Scientist: The target is an ATPase with chaperone activity from Burkholderiales, possibly just one domain of it: MNDSITLPASFVSLYQPEGRTRPELPLREIAERHELCEDMAQMLAEPARALPLALGITEADVLERMHAVAGADDTGLSPAEATWVVRRLAELLGWPDPGA

The starting antibody Fv has a heavy chain (HC) and a light chain (LC), each numbered sequentially: VH: EVQLVESGGGLVQPGGSLRLSCAASGFTLSDHNMNWVRQAPGKGLEWVGEIIYFRNKITTHYAESVKGRFTISRDDSKNSLYLQMNSLKTEDTAVYYCARGIRLSLDERDDPAYRFPWGQGTTVTVSS VL: DIVMTQTPLSLSVTPGQPASISCKSSQSDLALVMPLLLNWVLQKPGQSPQRLIYEASYRDSGVPDRFSGSGSGTDFTLKISRVEAEDVGVYYCMQLEGGLTFGQGTKLEIK

The predicted pose of the binder on its target:
Amino acid sequence: MNDSITLPASFVSLYQPEGRTRPELPLREIAERHELCEDMAQMLAEPARALPLALGITEADVLERMHAVAGADDTGLSPAEATWVVRRLAELLGWPDPGA
Amino acid sequence: EVQLVESGGGLVQPGGSLRLSCAASGFTLSDHNMNWVRQAPGKGLEWVGEIIYFRNKITTHYAESVKGRFTISRDDSKNSLYLQMNSLKTEDTAVYYCARGIRLSLDERDDPAYRFPWGQGTTVTVSS
Amino acid sequence: DIVMTQTPLSLSVTPGQPASISCKSSQSDLALVMPLLLNWVLQKPGQSPQRLIYEASYRDSGVPDRFSGSGSGTDFTLKISRVEAEDVGVYYCMQLEGGLTFGQGTKLEIK
């Protein structure tokens, strides 16, 4: 058990090779990536909550834009991590899951 | 062709009232967020207020400098936007523009109407 | 509360030369999403304002590709790669949050 941190299976699966159940990274490194991604989702929550009214767009449109924000080069997130962040963000806001 | 035409400007004394109109053509005004923006002589652009439709609710918001004195409304049957200005001050002297606000889904991003059209403006002079 | 600061406030440019205009928002708590809220507007002499750039970097329809926008956080830039006579006017950055907030404007003139 990695430092008593229980990692979501959905996050651990980001580091599993196609057709494999064993992750490519040590669980401690995956936990560090999870903390970064969770922090990103938490930081985006309040700014994103304001955007449907400010821009006059749907929640789905906001999440698509948040995917671009999370996937920007300076964030250091992989495309898979950025997608996870946006789905986590939707969960935090109570918005429909964009991945479904 | 999308057009916005402002009217109703003129000379008014401090403390007076004036009602500006903005007639829209080429689109349905009630489908869009609408703004009033003003420009004092030799100065930059200043937002006055907005009327928006969001989640089945029509709301208005105003710049602090005009809040309580100005009221934005619309008449859907005339496809027109209005700005009622009360308790006018000399600092309200400006050209007043109506502008269609930014309210775009991804499907509307490439729409020619997306260009954020502005009217030609109407001049309000508040002077003794 | 929100202040959009433009520099320079005035430019005098030889035709064919580049121009660059800077815009800074005082609203740092929106830095992560500010590009989505940032627009550039041009008011040509005797005309109504018109939008050039939306979401920091997308050109509006019909805007020449010599105009480009960039930036992140609270710092944004409009560049004109080769200024033409038709580009004269006042350029404003504009932020969408709690209404519209405009910068002071940058007047572009031809030498």

Colleague: All structures and binding effects here are computed predictions, with no experimental measurements behind them.

Scientist: The first round puts valine in place of LC Leu36 and aspartate in place of LC Glu55. What happens?

Colleague: Both original residues rest against target Arg65, and the glutamate forms a salt bridge with it. The pair is predicted to be damaging, so the starting design remains the reference. The variant cannot be placed reliably. Both side chains are shorter and may struggle to reach the arginine.

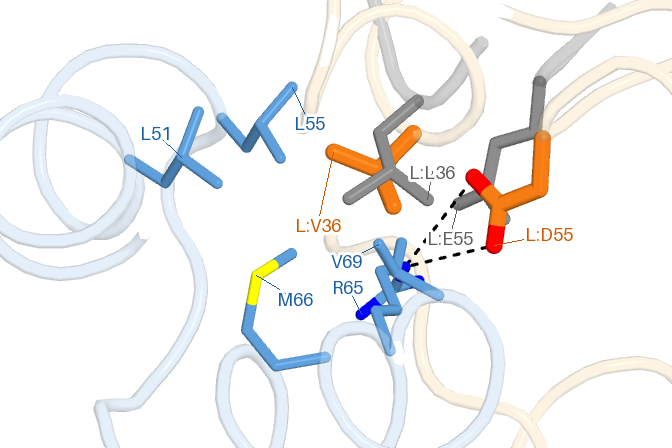
Valine at LC 36 and aspartate at LC 55 near target Arg65 and Met66, with old side chains gray, new ones orange and target residues blue. Here and below, any dashes link polar atoms that lie close in one sampled model; the text counts only contacts that most of the models share.

Scientist: What about serine in place of both HC Phe54 and LC Leu32?

Colleague: The phenylalanine covers target Pro52 and Leu53, and the leucine meets target Met43 and Leu44. The modelled interaction gets much weaker, with no dependable structure. Small polar serines probably leave these hydrophobic patches uncovered, though their separate effects are unknown.

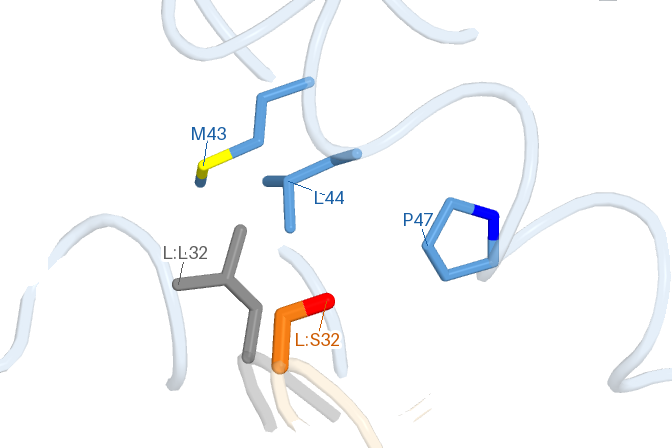
Serine in place of LC Leu32, with target Met43, Leu44 and Pro47.

Scientist: And tryptophan in place of HC Phe54, with asparagine in place of HC Arg103?

Colleague: The phenylalanine lies on target Pro52 and Leu53, while the arginine grazes target Leu55. The calculation shows little change, and the reference stays. Tryptophan finds no lasting contact, and asparagine only brushes target Gly56, suggesting that the phenylalanine's packing is dispensable.

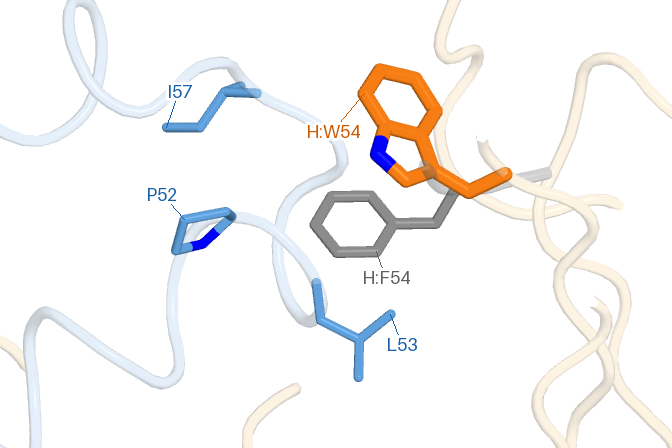
Tryptophan in place of HC Phe54, with target Pro52, Leu53 and Ile57.

Scientist: Suppose the only substitution is methionine in place of HC Phe54?

Colleague: Replacing the ring over target Pro52 and Leu53 this way is predicted to be tolerated, though it is not carried forward. Methionine keeps the Leu53 contact, so a flexible nonpolar chain seems adequate here.

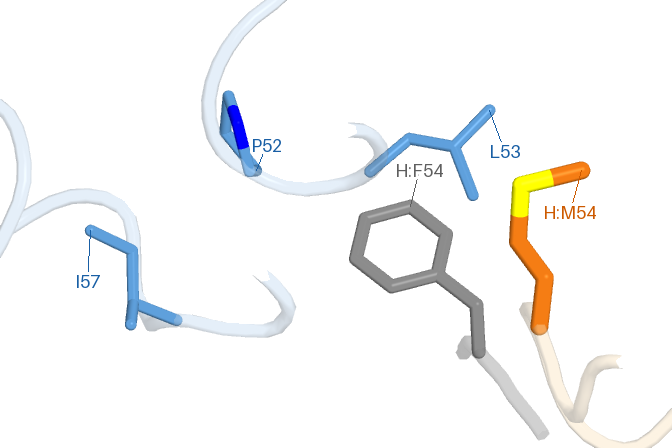
Methionine in place of HC Phe54, beside target Pro52, Leu53 and Ile57.

Scientist: How does serine in place of HC Leu106 fare?

Colleague: This CDR-H3 leucine skims target Asp61, Glu64 and Arg65. There is no clear predicted gain or loss, so leucine stays. Serine makes no consistent contact, which suggests those light touches contribute little.

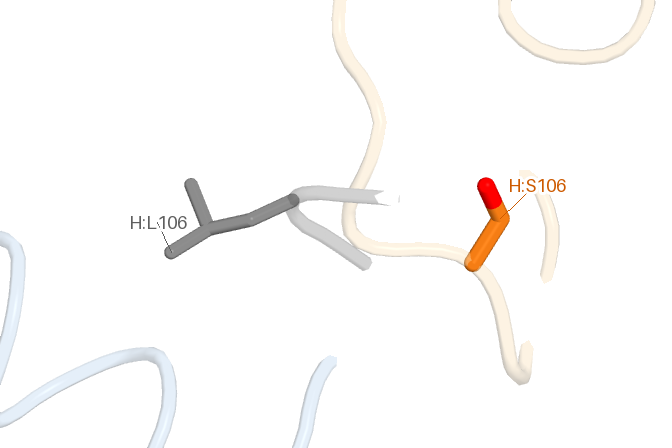
Serine in place of HC Leu106, with the old binder overlaid on the new pose and no target residue near enough to show.

Scientist: What does glutamate in place of LC Leu36 do?

Colleague: The leucine, in CDR-H3's neighbouring chain at CDR-L1, leans on target Arg65. The predicted loss is large, and no trustworthy pose emerges. An acid beside arginine might look attractive, but arginine also has a hydrocarbon stem. Leucine probably packs along it, in a spot where stripping water from a carboxylate costs more than charge pairing returns.

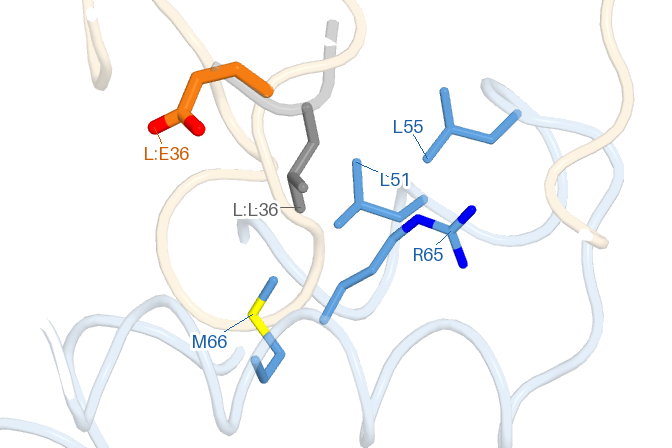
Glutamate in place of LC Leu36, overlaid on the reference pose near target Leu51, Leu55, Arg65 and Met66.

Scientist: Take valine in place of HC Phe54 and serine in place of LC Leu36.

Colleague: The phenylalanine contacts target Pro52 and Leu53, and the leucine contacts target Arg65. This round is strongly disfavored by the calculation, and its geometry is uncertain. Since HC 54 accepts other residues, I suspect the polar serine, but valine could contribute.

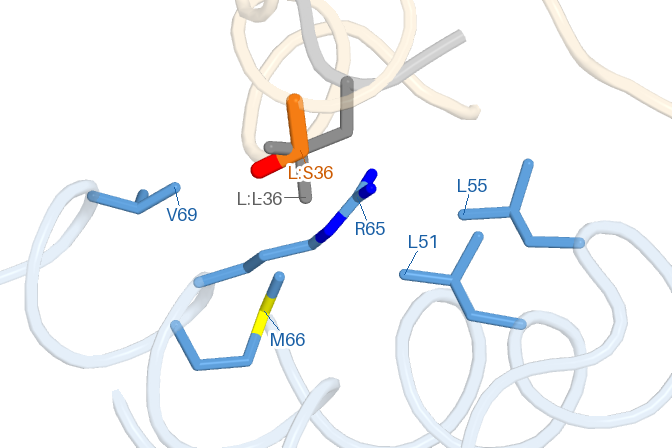
Serine in place of LC Leu36, with target Leu51, Leu55, Arg65, Met66 and Val69.

Scientist: And lysine in place of HC Arg55, with asparagine in place of LC Leu36?

Colleague: The arginine forms a salt bridge to target Glu59, and the leucine sits against target Arg65. Together the substitutions are predicted to be very damaging, with no reliable pose to inspect. Lysine keeps the positive charge, so a polar residue at LC 36 is again the likelier cause.

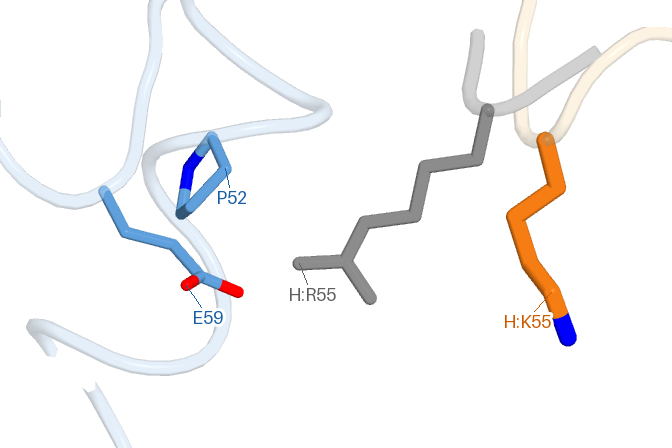
Lysine in place of HC Arg55, overlaid on the reference pose near target Pro52 and Glu59.

Scientist: What comes of isoleucine in place of LC Leu32 and tryptophan in place of LC Leu96?

Colleague: LC Leu32 nestles against target Met43 and Leu44, while LC Leu96 just reaches target Ala54 and Leu55. The modelled interaction gets weaker, and the new contacts are uncertain. Isoleucine's branching near the backbone may fit poorly, or tryptophan may crowd the interface.

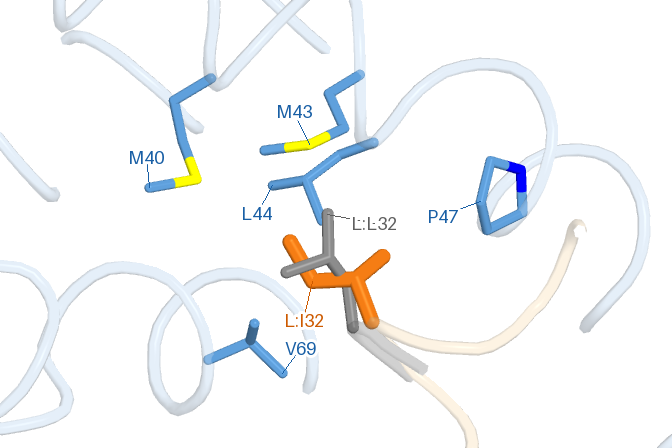
Isoleucine in place of LC Leu32, with target Met40, Met43, Leu44, Pro47 and Val69.

Scientist: How about proline in place of HC Ile102 and tryptophan in place of LC Leu30?

Colleague: The isoleucine has no stable contact, and the leucine touches target Pro47. The pair is predicted to be advantageous and becomes the reference. Proline packs against target Leu55, tryptophan spreads across target Glu46, Pro47 and Ala50, and HC Asn33 gains a hydrogen bond to the backbone of target Leu53. The broad ring may cover the helix better, and proline may steady CDR-H3, but neither is tested alone.

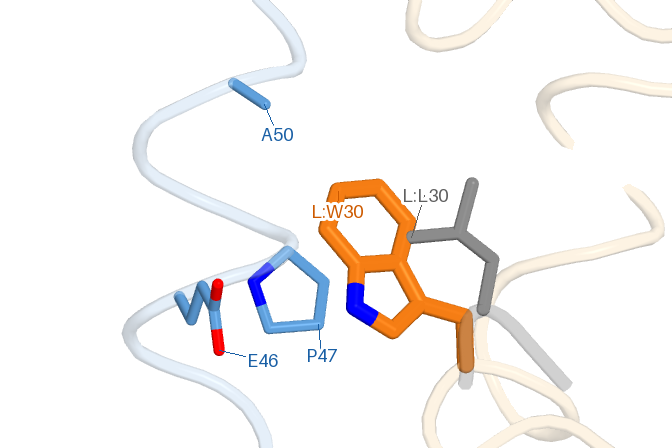
Tryptophan in place of LC Leu30, with target Glu46, Pro47 and Ala50.

Scientist: On that reference, what does threonine in place of HC Leu106 do?

Colleague: Here the leucine has no persistent target contact. The substitution is computed to be neutral and is not kept. Threonine makes none either, which probably explains the indifference.

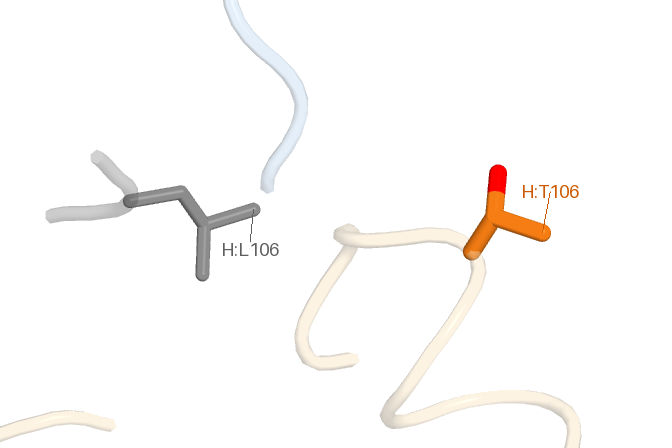
Threonine in place of HC Leu106, with the old binder overlaid on the new pose and no target residue within drawing range.

Scientist: Consider serine in place of LC Leu32 and leucine in place of LC Met34.

Colleague: LC Leu32 presses on target Met43 and Leu44, whereas the methionine has no regular partner on the target. The result is a predicted loss. Serine only grazes target Met43, Leu44 and Val69, and the new leucine stays unengaged. Lost hydrophobic packing at LC 32 is the simplest reading.

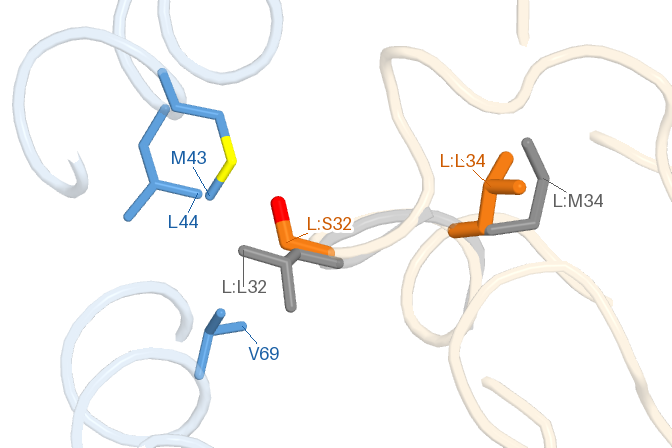
Serine at LC 32 and leucine at LC 34, with target Met43, Leu44 and Val69.

Scientist: What about tyrosine in place of LC Trp30 and methionine in place of LC Leu37?

Colleague: The tryptophan spans target Glu46, Pro47 and Ala50, and the leucine meets target Leu51. The calculation disfavors the pair. Methionine still reaches Leu51, but tyrosine retains only Pro47, so the smaller ring is the likelier culprit.

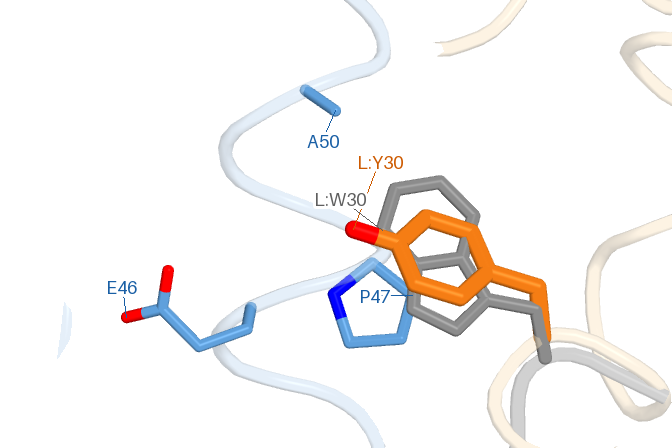
Tyrosine in place of LC Trp30, with target Glu46, Pro47 and Ala50.

Scientist: And asparagine in place of HC Arg109, with tryptophan in place of LC Glu97?

Colleague: In this reference the arginine has no settled contact, and the glutamate lightly touches target Ala50. The modelled interaction gets weaker. Asparagine brushes target Thr58 and Asp61, and the new tryptophan lies on target Ala50 and Leu51. However, LC Trp30 loses Ala50, and HC Asn33 loses its hydrogen bond to target Leu53. The added bulk may displace better contacts than it makes.

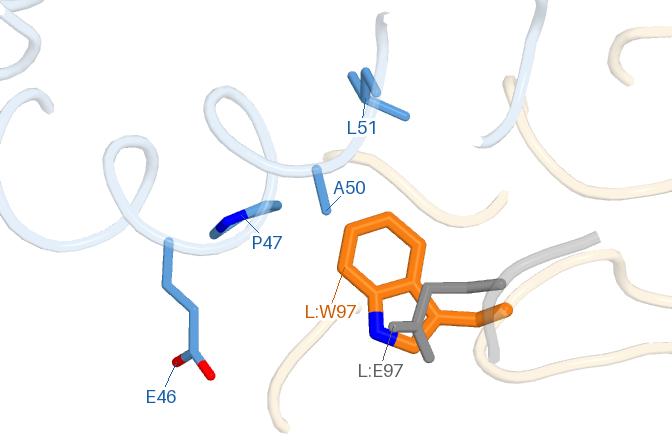
Tryptophan in place of LC Glu97, with target Glu46, Pro47, Ala50 and Leu51.

Scientist: What happens with isoleucine in place of HC Leu106?

Colleague: The leucine has no firm hold on the target. Isoleucine is predicted to be tolerated, leaving the reference unchanged. It merely skims target Asp61 and Glu64, consistent with a peripheral position.

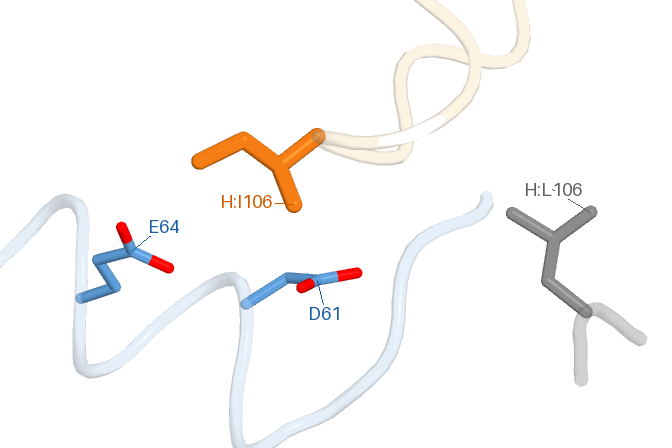
Isoleucine in place of HC Leu106 near target Asp61 and Glu64, with the old binder overlaid on the new pose.

Scientist: Take histidine in place of HC Arg109 and methionine in place of LC Leu36.

Colleague: The arginine lacks a steady partner, and the leucine rests on target Arg65. Predicted binding is about level, so neither substitution is kept. Histidine packs against target Ile57 and hydrogen bonds to target Asp61, methionine contacts target Arg65 and Met66, and LC Leu32 picks up target Val69. Losing the salt bridge from HC Arg55 to target Glu59 may offset those additions. Methionine probably suits LC 36 because it is long and nonpolar.

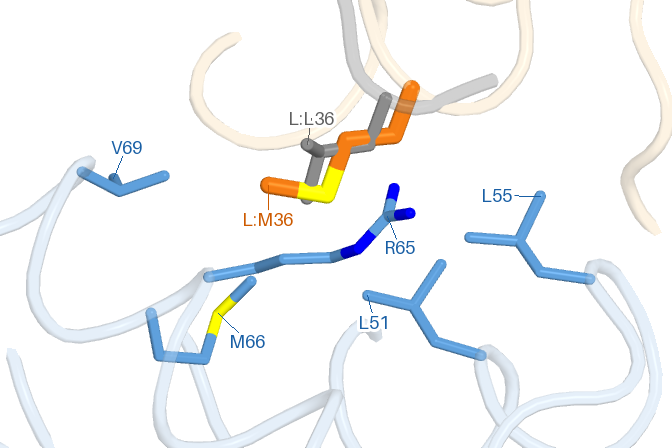
Methionine in place of LC Leu36, with target Leu51, Leu55, Arg65, Met66 and Val69.

Scientist: How does glycine in place of HC Ser105 fare?

Colleague: The serine, in CDR-H3, makes no sustained target contact. The predicted gain is large, and this variant becomes the reference. Glycine forms a backbone-to-backbone hydrogen bond with target Gly56, in a loop between helices. HC Asp107 now packs against target Asp61, although that brings it near the like charges of target Asp61 and Glu64. Glycine can adopt backbone angles that are difficult for serine, which probably lets the two loops meet.

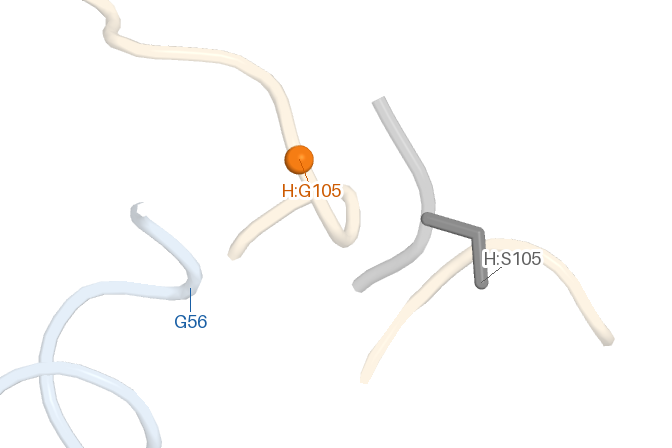
Glycine in place of HC Ser105 beside target Gly56, with the old binder overlaid on the new pose.

Scientist: Which design comes out best overall?

Colleague: The one carrying HC Pro102, HC Gly105 and LC Trp30, which the calculation strongly favors over the start and places on the target with confidence: VH: EVQLVESGGGLVQPGGSLRLSCAASGFTLSDHNMNWVRQAPGKGLEWVGEIIYFRNKITTHYAESVKGRFTISRDDSKNSLYLQMNSLKTEDTAVYYCARGPRLGLDERDDPAYRFPWGQGTTVTVSS VL: DIVMTQTPLSLSVTPGQPASISCKSSQSDWALVMPLLLNWVLQKPGQSPQRLIYEASYRDSGVPDRFSGSGSGTDFTLKISRVEAEDVGVYYCMQLEGGLTFGQGTKLEIK

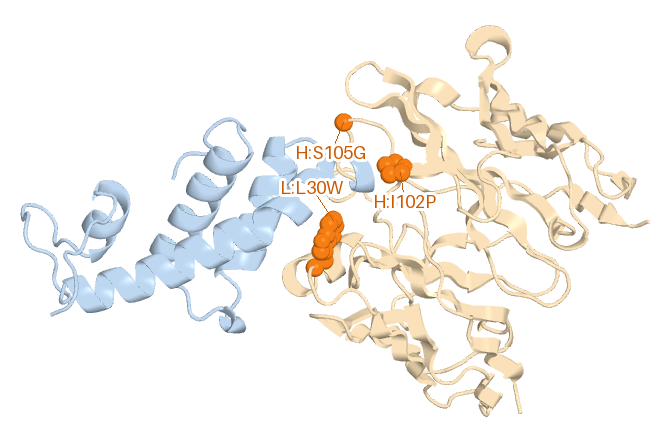
The whole final complex, with the target pale blue, the binder pale orange and side chains that differ from the start as orange spheres.

Scientist: So what does this target want from a binder?

Colleague: The predictions favor hydrophobic coverage of its helices by CDR-L1. That means a broad ring at LC 30 over target Glu46, Pro47 and Ala50, leucine at LC 32 on target Met43 and Leu44, and leucine or perhaps methionine at LC 36 against target Arg65. LC Val33 and Leu37 complete that surface, while HC Ile52 and Phe54 cover target Leu53.

In CDR-H3, they favor glycine at HC 105 for backbone pairing with target Gly56, and proline at HC 102 against target Leu55, though proline's benefit cannot be separated from that of LC Trp30. The favored design also keeps salt bridges from HC Arg55 to target Glu59 and from LC Glu55 to target Arg65, which HC Asp107 pairs with too. HC 54 allows some variation, and HC 106 accepts every replacement tried.

The predictions argue most clearly against glutamate at LC 36. From paired substitutions, they also discourage short or polar residues there, serine at LC 32, a smaller ring at LC 30, and tryptophan at LC 96 or 97.